# Antibody variants against a DUF3467 domain-containing protein

The site on this DUF3467 domain-containing protein from Planctomycetaceae poses a mixed chemical problem. Nonpolar side chains sit among acidic, basic and small polar ones, spread across strands, loops and helices. A binder has to cover the greasy patches while compensating the polar groups it removes from water.

Target sequence: MADGQSATGSNGNSTLNVAQPQIQEPADLKPLYSNFARVAGTPEEVVVDFGLDPMPFSNSARQIKISERVVMNYYTAKRLWAALGASLQRFEQAFGPLEIDVSKRAKQLPEANRNS

Starting antibody Fv: VH: QVQLVESGGGVVRPGRSLRLSCAASGFTFSDYDMNWVRQAPGKGLEWVAYINSDGNEKYYRDSVKGRFTISRDDSKNTLYLQMNSLRTEDTAVYYCARDLVVGYTGDGPILVMSVWGLGTTVTVSS VL: DIVMTQSPLSLSVTPGEPASISCRSSQSLLYDNVFNFLDWYLQKPGHSPQLLIYLAAIRDSGVPDRFSGSGSGTEYTLKISRVEAEDVGVYYCMQRLQFPFTFGQGTKLEIK

Backbone model:
């Protein structure tokens, strides 16, 4: 049972039982885009802030506005970490490594065009 | 491909000066913080200096402070280390190293020296 | 300055066997109760240093999963589950918590 909540993992042939949570999404649930996250903690909780970075590939001085703050206990944080890890692993298996250094993702042939 | 190439090393007498250069290619140099790290013959690694991407924050190890100046010229994609009043204990291979942001704390970026140059040798001897 | 102390300083390993390198800091490298600001570098003979592990436990891109890092606070460990010939070199821990950044003395790994 490595991948989240589904004990059956299947379609209409699966029997959902009372052990699964019922998840309700409010009609006004709004998705937010974020390209920035930071993590802080106290002995009691993990805090994750999300926002928008206008210059995500530069370490220059800039202003980043925090849009949302999520506070969770460490047990919830650990479950989130595991779920994110599994999702990224599946992505990398399908599409190759996620290289966070943008300079290492550039193909070698485009270097000739930078001088023109 | 991302590359850093140091130059400007040589043999000099104590009290003299050298300027090291680190030529960067394959990435947008102005987006990255930079470091100098040195290694004396047969010894371990020793961090020397740091400059942020904007060029306005600089830090040095105590033994070189006041004698060495780190600087950058983003129009030339080049990092510099001006070394004045050289001493025999400054004898080392000097590496430039580029930082990468790998995440963020509540107080700022998490930086790692992800790309290293080839090194240039400085020998200070009487 | 934060003093970084590695042990052992030299290690001879039979190929295929595990290796373990310890690094101790003179003060805690734990930041904000979340991050251990401890990085590991490998310098292969005749080469520049290369990053292996950052934040105590995260492998750099392209580093084989036989390398793992662990620890917190003042005590850290780098493990190689099965040493290969290409793993020969000098391993350094480094703290990045505060200026000046400081390295351990290095651990030389050799093949028996």
């Amino acid at each position: 049972m490595a991948d989240g909540q589904s004990a059956t993992g299947s379609n209409g042939n699966s029997t959902l039982n009372v052990a699964q949570p019922q998840i309700q999404e409010p009609a006004d649930l709004k998705p937010l885009y974020s390209n920035f996250a930071r993590v802080a903690g106290t002995p009691e909780e993990v805090v994750v802030d999300f926002g928008l970075d206008p210059m995500p590939f530069s370490n220059s001085a800039r202003q980043i506005k925090i849009s949302e703050r999520v506070v969770m206990n460490y047990y919830t944080a650990k479950r989130l970490w595991a779920a994110l890890g599994a999702s990224l692993q599946r992505f990398e298996q399908a599409f190759g490594p996620l290289e966070i250094d943008v300079s290492k993702r550039a193909k070698q042939l485009p270097e000739a065009n930078r001088n023109s | 491909q991302v590359q850093l190439v140091e130059s400007g090393g040589g043999v000099v007498r104590p009290g003299r000066s050298l300027r090291l250069s680190c030529a960067a290619s394959g990435f947008t140099f102005s987006d990255y913080d930079m470091n100098w790290v040195r290694q004396a013959p047969g010894k371990g690694l020793e961090w020397v200096a740091y400059i942020n991407s904007d060029g306005n924050e600089k830090y040095y190890r105590d033994s070189v402070k006041g004698r060495f100046t780190i600087s950058r010229d983003d129009s030339k994609n080049t990092l510099y280390l001006q070394m004045n009043s050289l001493r025999t204990e400054d004898t080392a291979v000097y590496y430039c190293a580029r930082d990468l942001v790998v995440g963020y704390t509540g107080d700022g970026p998490i930086l790692v020296m992800s790309v290293w140059g080839l090194g240039t040798t400085v020998t200070v001897s009487s | 300055d934060i003093v970084m102390t590695q042990s052992p300083l030299s290690l001879s390993v039979t190929p295929g066997e595990p290796a373990s390198i310890s690094c101790r800091s003179s003060q805690s490298l734990l930041y904000d109760n979340v991050f251990n600001f401890l990085d590991w570098y490998l310098q292969k003979p005749g080469h520049s240093p290369q990053l292996l592990i950052y934040l105590a436990a995260i492998r750099d891109s392209g580093v084989p999963d036989r390398f793992s890092g662990s620890g917190s606070g003042t005590e850290y460990t780098l493990k190689i589950s099965r040493v290969e010939a290409e793993d020969v070199g000098v391993y350094y821990c480094m703290q990045r918590l505060q200026f000046p950044f400081t390295f351990g003395q290095g651990t030389k790994l050799e093949i028996k």

All structures here are computed rather than measured, as is every verdict on whether a change strengthens binding, weakens it or leaves it alone. Heavy- and light-chain residues carry the prefixes H: and L:, and target residues carry none. Numbering is sequential along each chain.

## S to G at position H:114

Changing S to G at position H:114 leaves computed binding about the same. This CDR-H3 serine only grazes target D101 and K104, and glycine still brushes K104, so the hydroxyl appears to contribute little. The starting design remains the current lead.

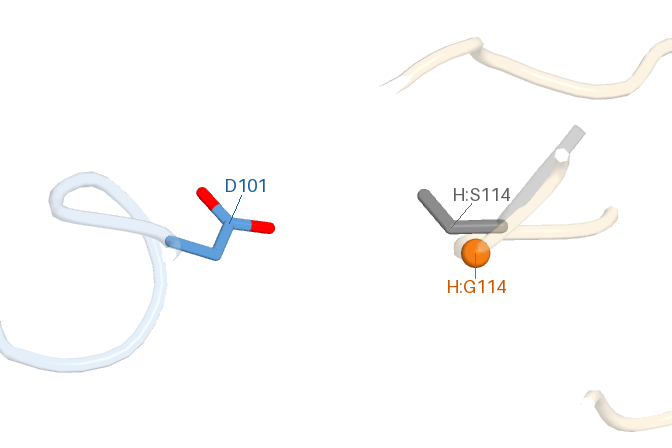
S to G at position H:114 near target D101, with the old side chain in gray, the new residue in orange and the target in blue. Only one of the repeated predictions is pictured each time, with dashes for its possible hydrogen bonds; the discussion ignores those that don't recur across predictions.

## D to I at H:31, Y to E at H:32 and V to I at H:115

This variant combines D to I at position H:31, Y to E at position H:32 and V to I at position H:115, and computed binding goes down. In the current lead, H:D31 of CDR-H1 rests against target S58 and hydrogen-bonds to it, while its backbone pairs with that of N59. H:Y32 and the CDR-H3 residue H:V115 make only glancing contacts around D101.

Isoleucine cannot form a side-chain hydrogen bond, which may explain part of the loss. However, the variant has no reliable modelled pose, and no single change can be blamed. All three are dropped.

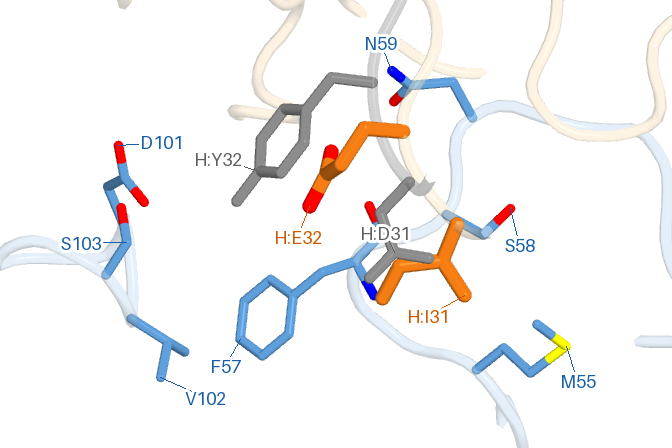
D to I at position H:31 and Y to E at position H:32, with target M55, F57 to N59 and D101 to S103.

## L to P at position H:100

Changing L to P at position H:100 is predicted to be very harmful. The CDR-H3 leucine lies against target I100 and D101, whereas the proline variant cannot be placed with confidence. Proline has less reach, lacks a backbone NH and restricts the loop, so both packing and loop shape plausibly suffer. Leucine stays.

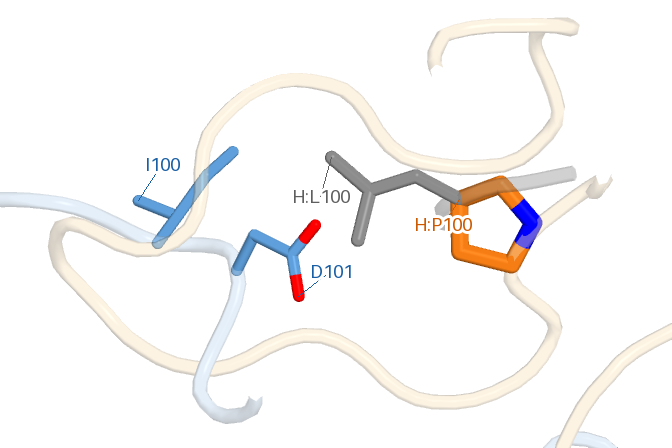
L to P at position H:100, overlaid on the current lead's pose beside target I100 and D101.

## S to H at position H:53

With S to H at position H:53, computed binding holds roughly steady. The CDR-H2 serine hydrogen-bonds to the backbone of target N59 and S60. Histidine keeps the N59 bond and adds packing against that residue. Nearby, H:D31 loses its S58 contacts and exchanges its backbone pairing with N59 for another hydrogen bond to the same residue. Gains and losses seem to cancel, and the change is not kept.

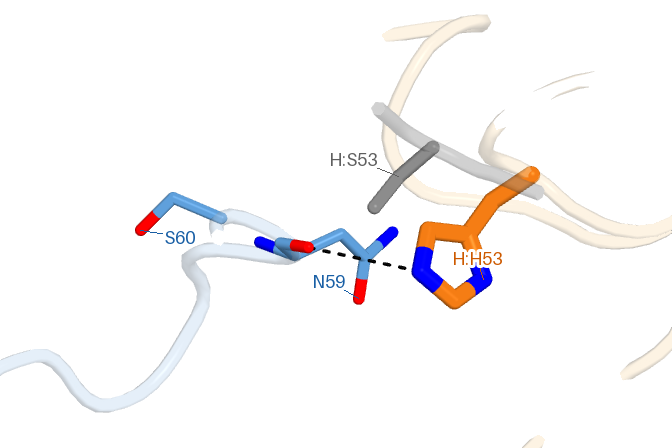
S to H at position H:53, with target N59 and S60.

## S to Y at position L:61

Changing S to Y at position L:61 is predicted to be harmless, with no clear gain. The CDR-L2 serine hydrogen-bonds to target E99, while tyrosine instead lies across P97, L98 and E99. The broader contact may simply repay the lost bond. The current lead keeps serine.

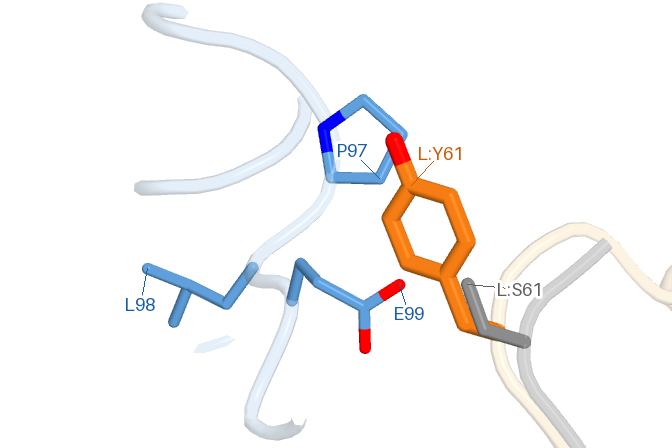
S to Y at position L:61, with target P97, L98 and E99.

## S to A at position H:53

On changing S to A at position H:53, computed binding goes up. Serine's hydrogen bonds to the N59 and S60 backbone give way to a methyl group resting against N59. A hydroxyl must shed water to bond at an interface, so those bonds may be worth less than compact packing. This variant becomes the current lead.

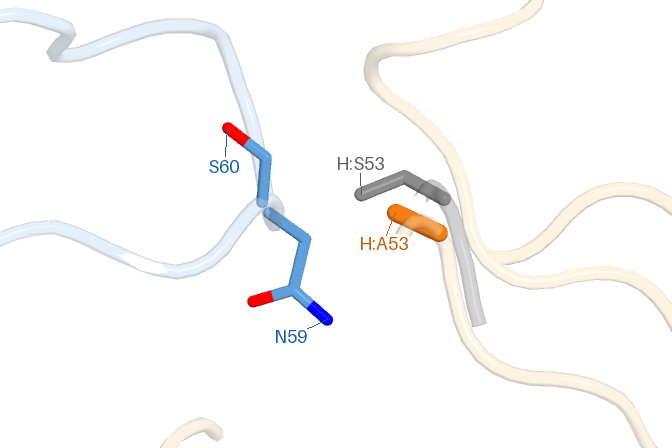
S to A at position H:53, with target N59 and S60.

## L to P at position H:100, alongside H:A53

With H:A53 in place, L to P at position H:100 again sends computed binding sharply down. Leucine covers target I100 and D101 as before, and proline again yields no trustworthy pose. The CDR-H2 alanine evidently cannot compensate, and leucine is retained.

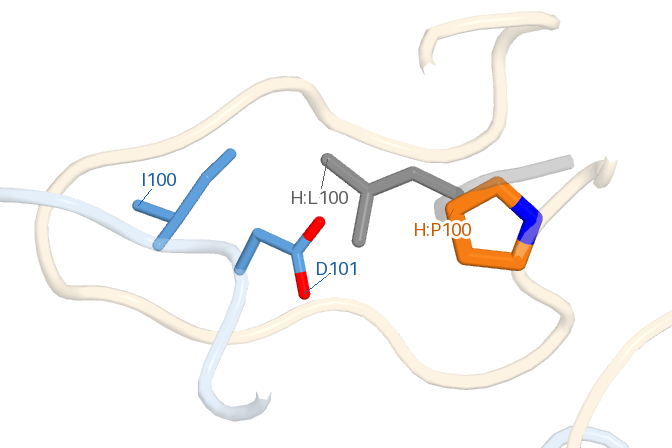
L to P at position H:100, superimposed on the current lead's pose with target I100 and D101.

## Y to I at position H:104

Changing Y to I at position H:104 is predicted to be harmful. This CDR-H3 tyrosine sits against target F36 and R38, pairs its backbone with V39 and hydrogen-bonds to R62. Isoleucine preserves the strand contacts but loses the R62 bond. That suggests nonpolar bulk alone is insufficient, and that the ring's reach and hydroxyl matter. Tyrosine stays.

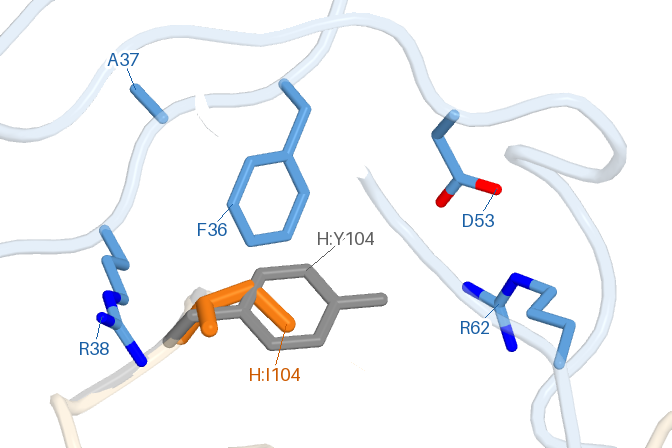
Y to I at position H:104, with target F36, A37, R38, D53 and R62.

## A to R at position H:53

After A to R at position H:53, computed binding goes down. Arginine still contacts target N59, but H:D31 loses its hold on S58 and its backbone pairing with N59. Histidine causes the same disturbance, so large side chains here probably crowd the target loop. Unlike histidine, arginine brings no offsetting hydrogen bonds. Alanine is kept.

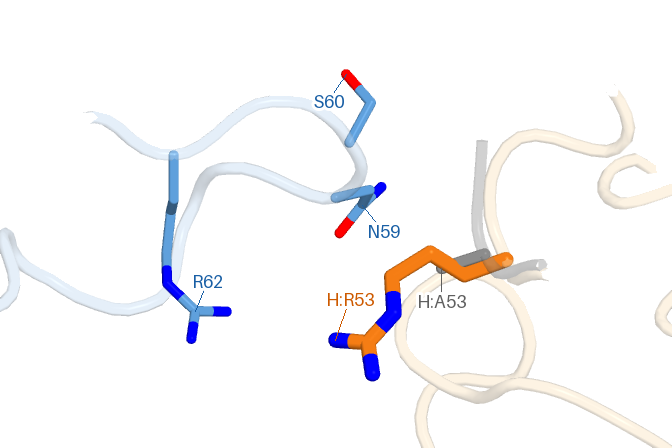
A to R at position H:53, with target N59, S60 and R62.

## T to S at position H:105

Changing T to S at position H:105 is predicted to be helpful. Both residues merely skim target R38 and V39, so the contacts do not explain the gain. Removing threonine's branch might let CDR-H3 settle more easily. The variant becomes the current lead, carrying H:A53 and H:S105.

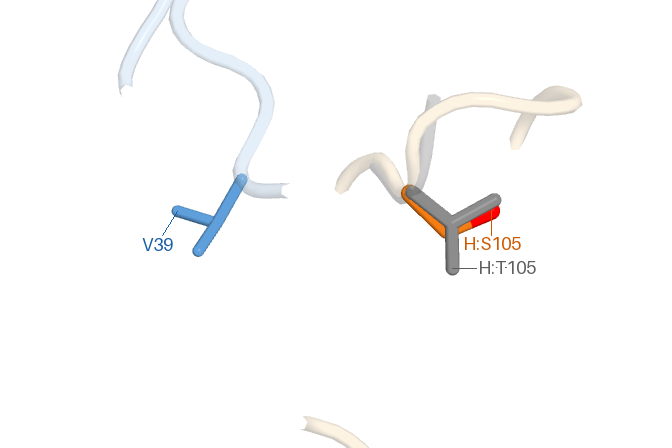
T to S at position H:105, beside target V39.

## S to D at H:105, G to K at H:106 and Y to D at L:31

Together, S to D at position H:105, G to K at position H:106 and Y to D at position L:31 push computed binding up. H:D105 remains in marginal contact with target R38 and V39, and H:K106 keeps glycine's backbone hydrogen bond to R38. Position L:31, in CDR-L1, has no persistent target contact before or after. Its neighbour L:D32 loses both its packing against A40 and its backbone bond with G41.

These contacts do not account for the improvement. Altered charge or loop shape could contribute, but the credit belongs to the set. All three changes enter the current lead.

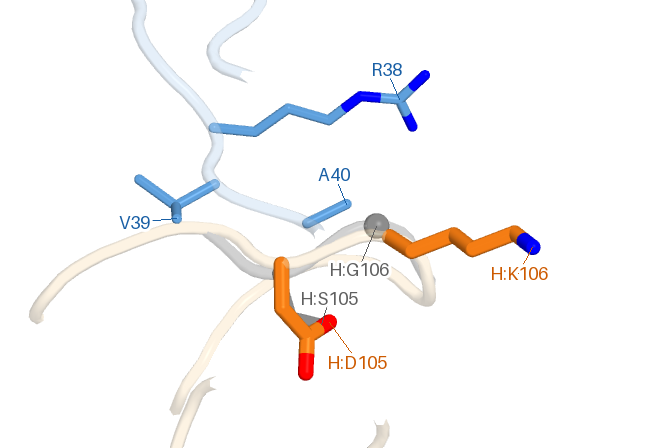
S to D at position H:105 and G to K at position H:106, with target R38, V39 and A40.

## L to V at H:100, Y to L at H:104 and S to R at H:114

Combining L to V at position H:100, Y to L at position H:104 and S to R at position H:114 is predicted to be severely harmful. No dependable pose emerges, so any explanation rests on the old contacts. Valine has less reach toward target I100 and D101, leucine cannot supply tyrosine's bond to R62, and arginine adds bulk and positive charge near K104. Their shares of the loss cannot be separated, and none is kept.

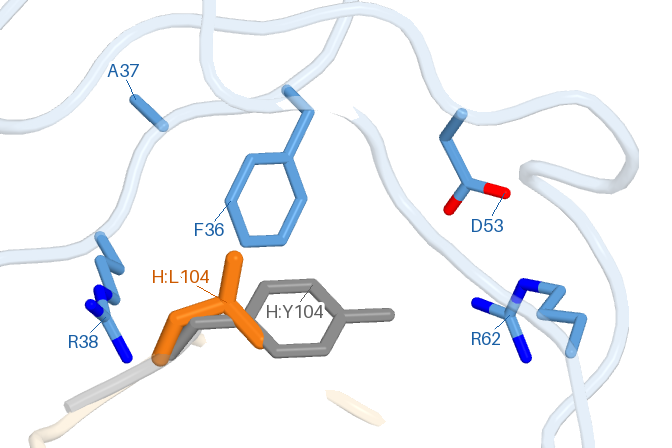
Y to L at position H:104, overlaid on the current lead's pose with target F36, A37, R38, D53 and R62.

## D to F at position H:105

With D to F at position H:105, computed binding goes down. Aspartate hardly meets target R38 and V39, whereas phenylalanine leans against A40, and H:K106 gains a backbone pairing with V39. The added contacts leave the decline unexplained. Since serine also outperforms threonine here, this position may prefer a small polar residue with little nonpolar bulk. Aspartate stays.

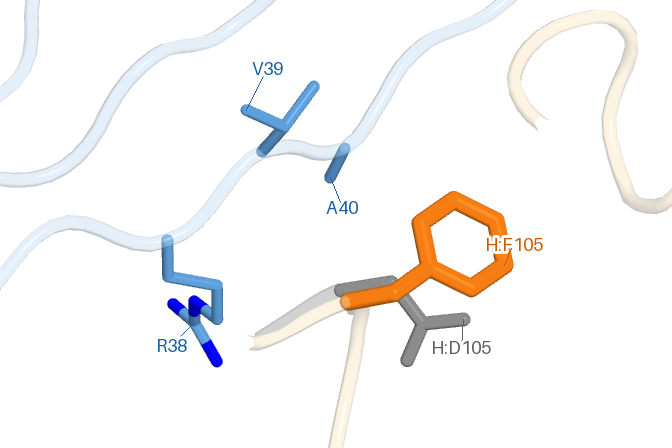
D to F at position H:105, with target R38, V39 and A40.

## N to D at position H:56

Changing N to D at position H:56 is predicted to be neutral. Neither residue at this CDR-H2 position holds a stable target contact, which may be why the added charge matters little. The current lead is unchanged.

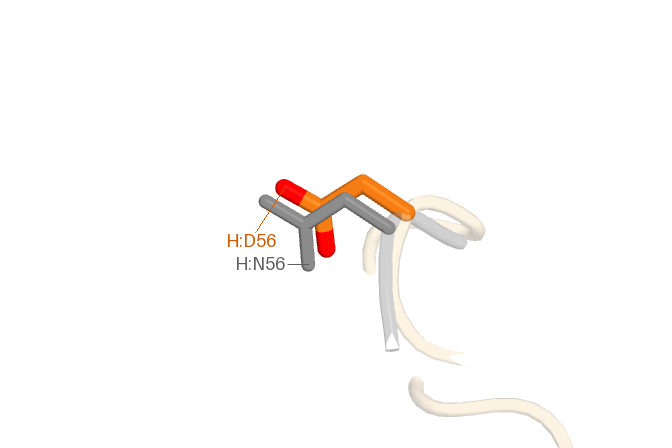
N to D at position H:56, with no target residue close enough to be drawn.

## The resulting design and what the site asks for

The best design overall: VH: QVQLVESGGGVVRPGRSLRLSCAASGFTFSDYDMNWVRQAPGKGLEWVAYINADGNEKYYRDSVKGRFTISRDDSKNTLYLQMNSLRTEDTAVYYCARDLVVGYDKDGPILVMSVWGLGTTVTVSS VL: DIVMTQSPLSLSVTPGEPASISCRSSQSLLDDNVFNFLDWYLQKPGHSPQLLIYLAAIRDSGVPDRFSGSGSGTEYTLKISRVEAEDVGVYYCMQRLQFPFTFGQGTKLEIK

It differs from the start by S to A at position H:53, T to D at position H:105, G to K at position H:106 and Y to D at position L:31. Its predicted binding is far better than the starting design's, and its modelled interface is moderately confident.

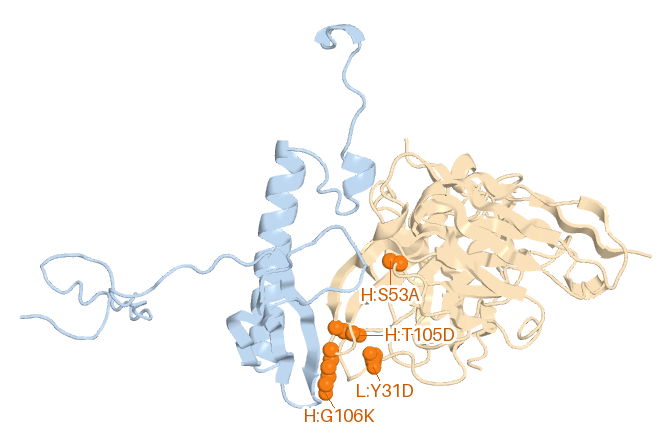
The whole final complex, with the target in pale blue, the binder in pale orange and side chains that differ from the start as orange spheres.

The predictions favor an interface built around CDR-H3, with leucine at H:100 covering target I100 and D101, and tyrosine at H:104 lying against F36 and R38 while bonding to R62. Along the target loop from F57 to A61, they favor a small nonpolar residue at H:53, which leaves room for the polar contacts of H:D31. Other modelled contacts are never varied, including the H:R98 salt bridge to D101, the hydrogen bonds of H:D33 and H:D54, and the packing of L:V34 and L:F35 against V39.

At H:105 the predictions prefer a small polar side chain, either serine or, in combination with H:K106 and L:D31, aspartate. Positions H:56, H:114 and L:61 tolerate the single changes tried. The computed results argue against proline at H:100, an aliphatic replacement at H:104, arginine at H:53 and phenylalanine at H:105, even though that phenylalanine adds contacts.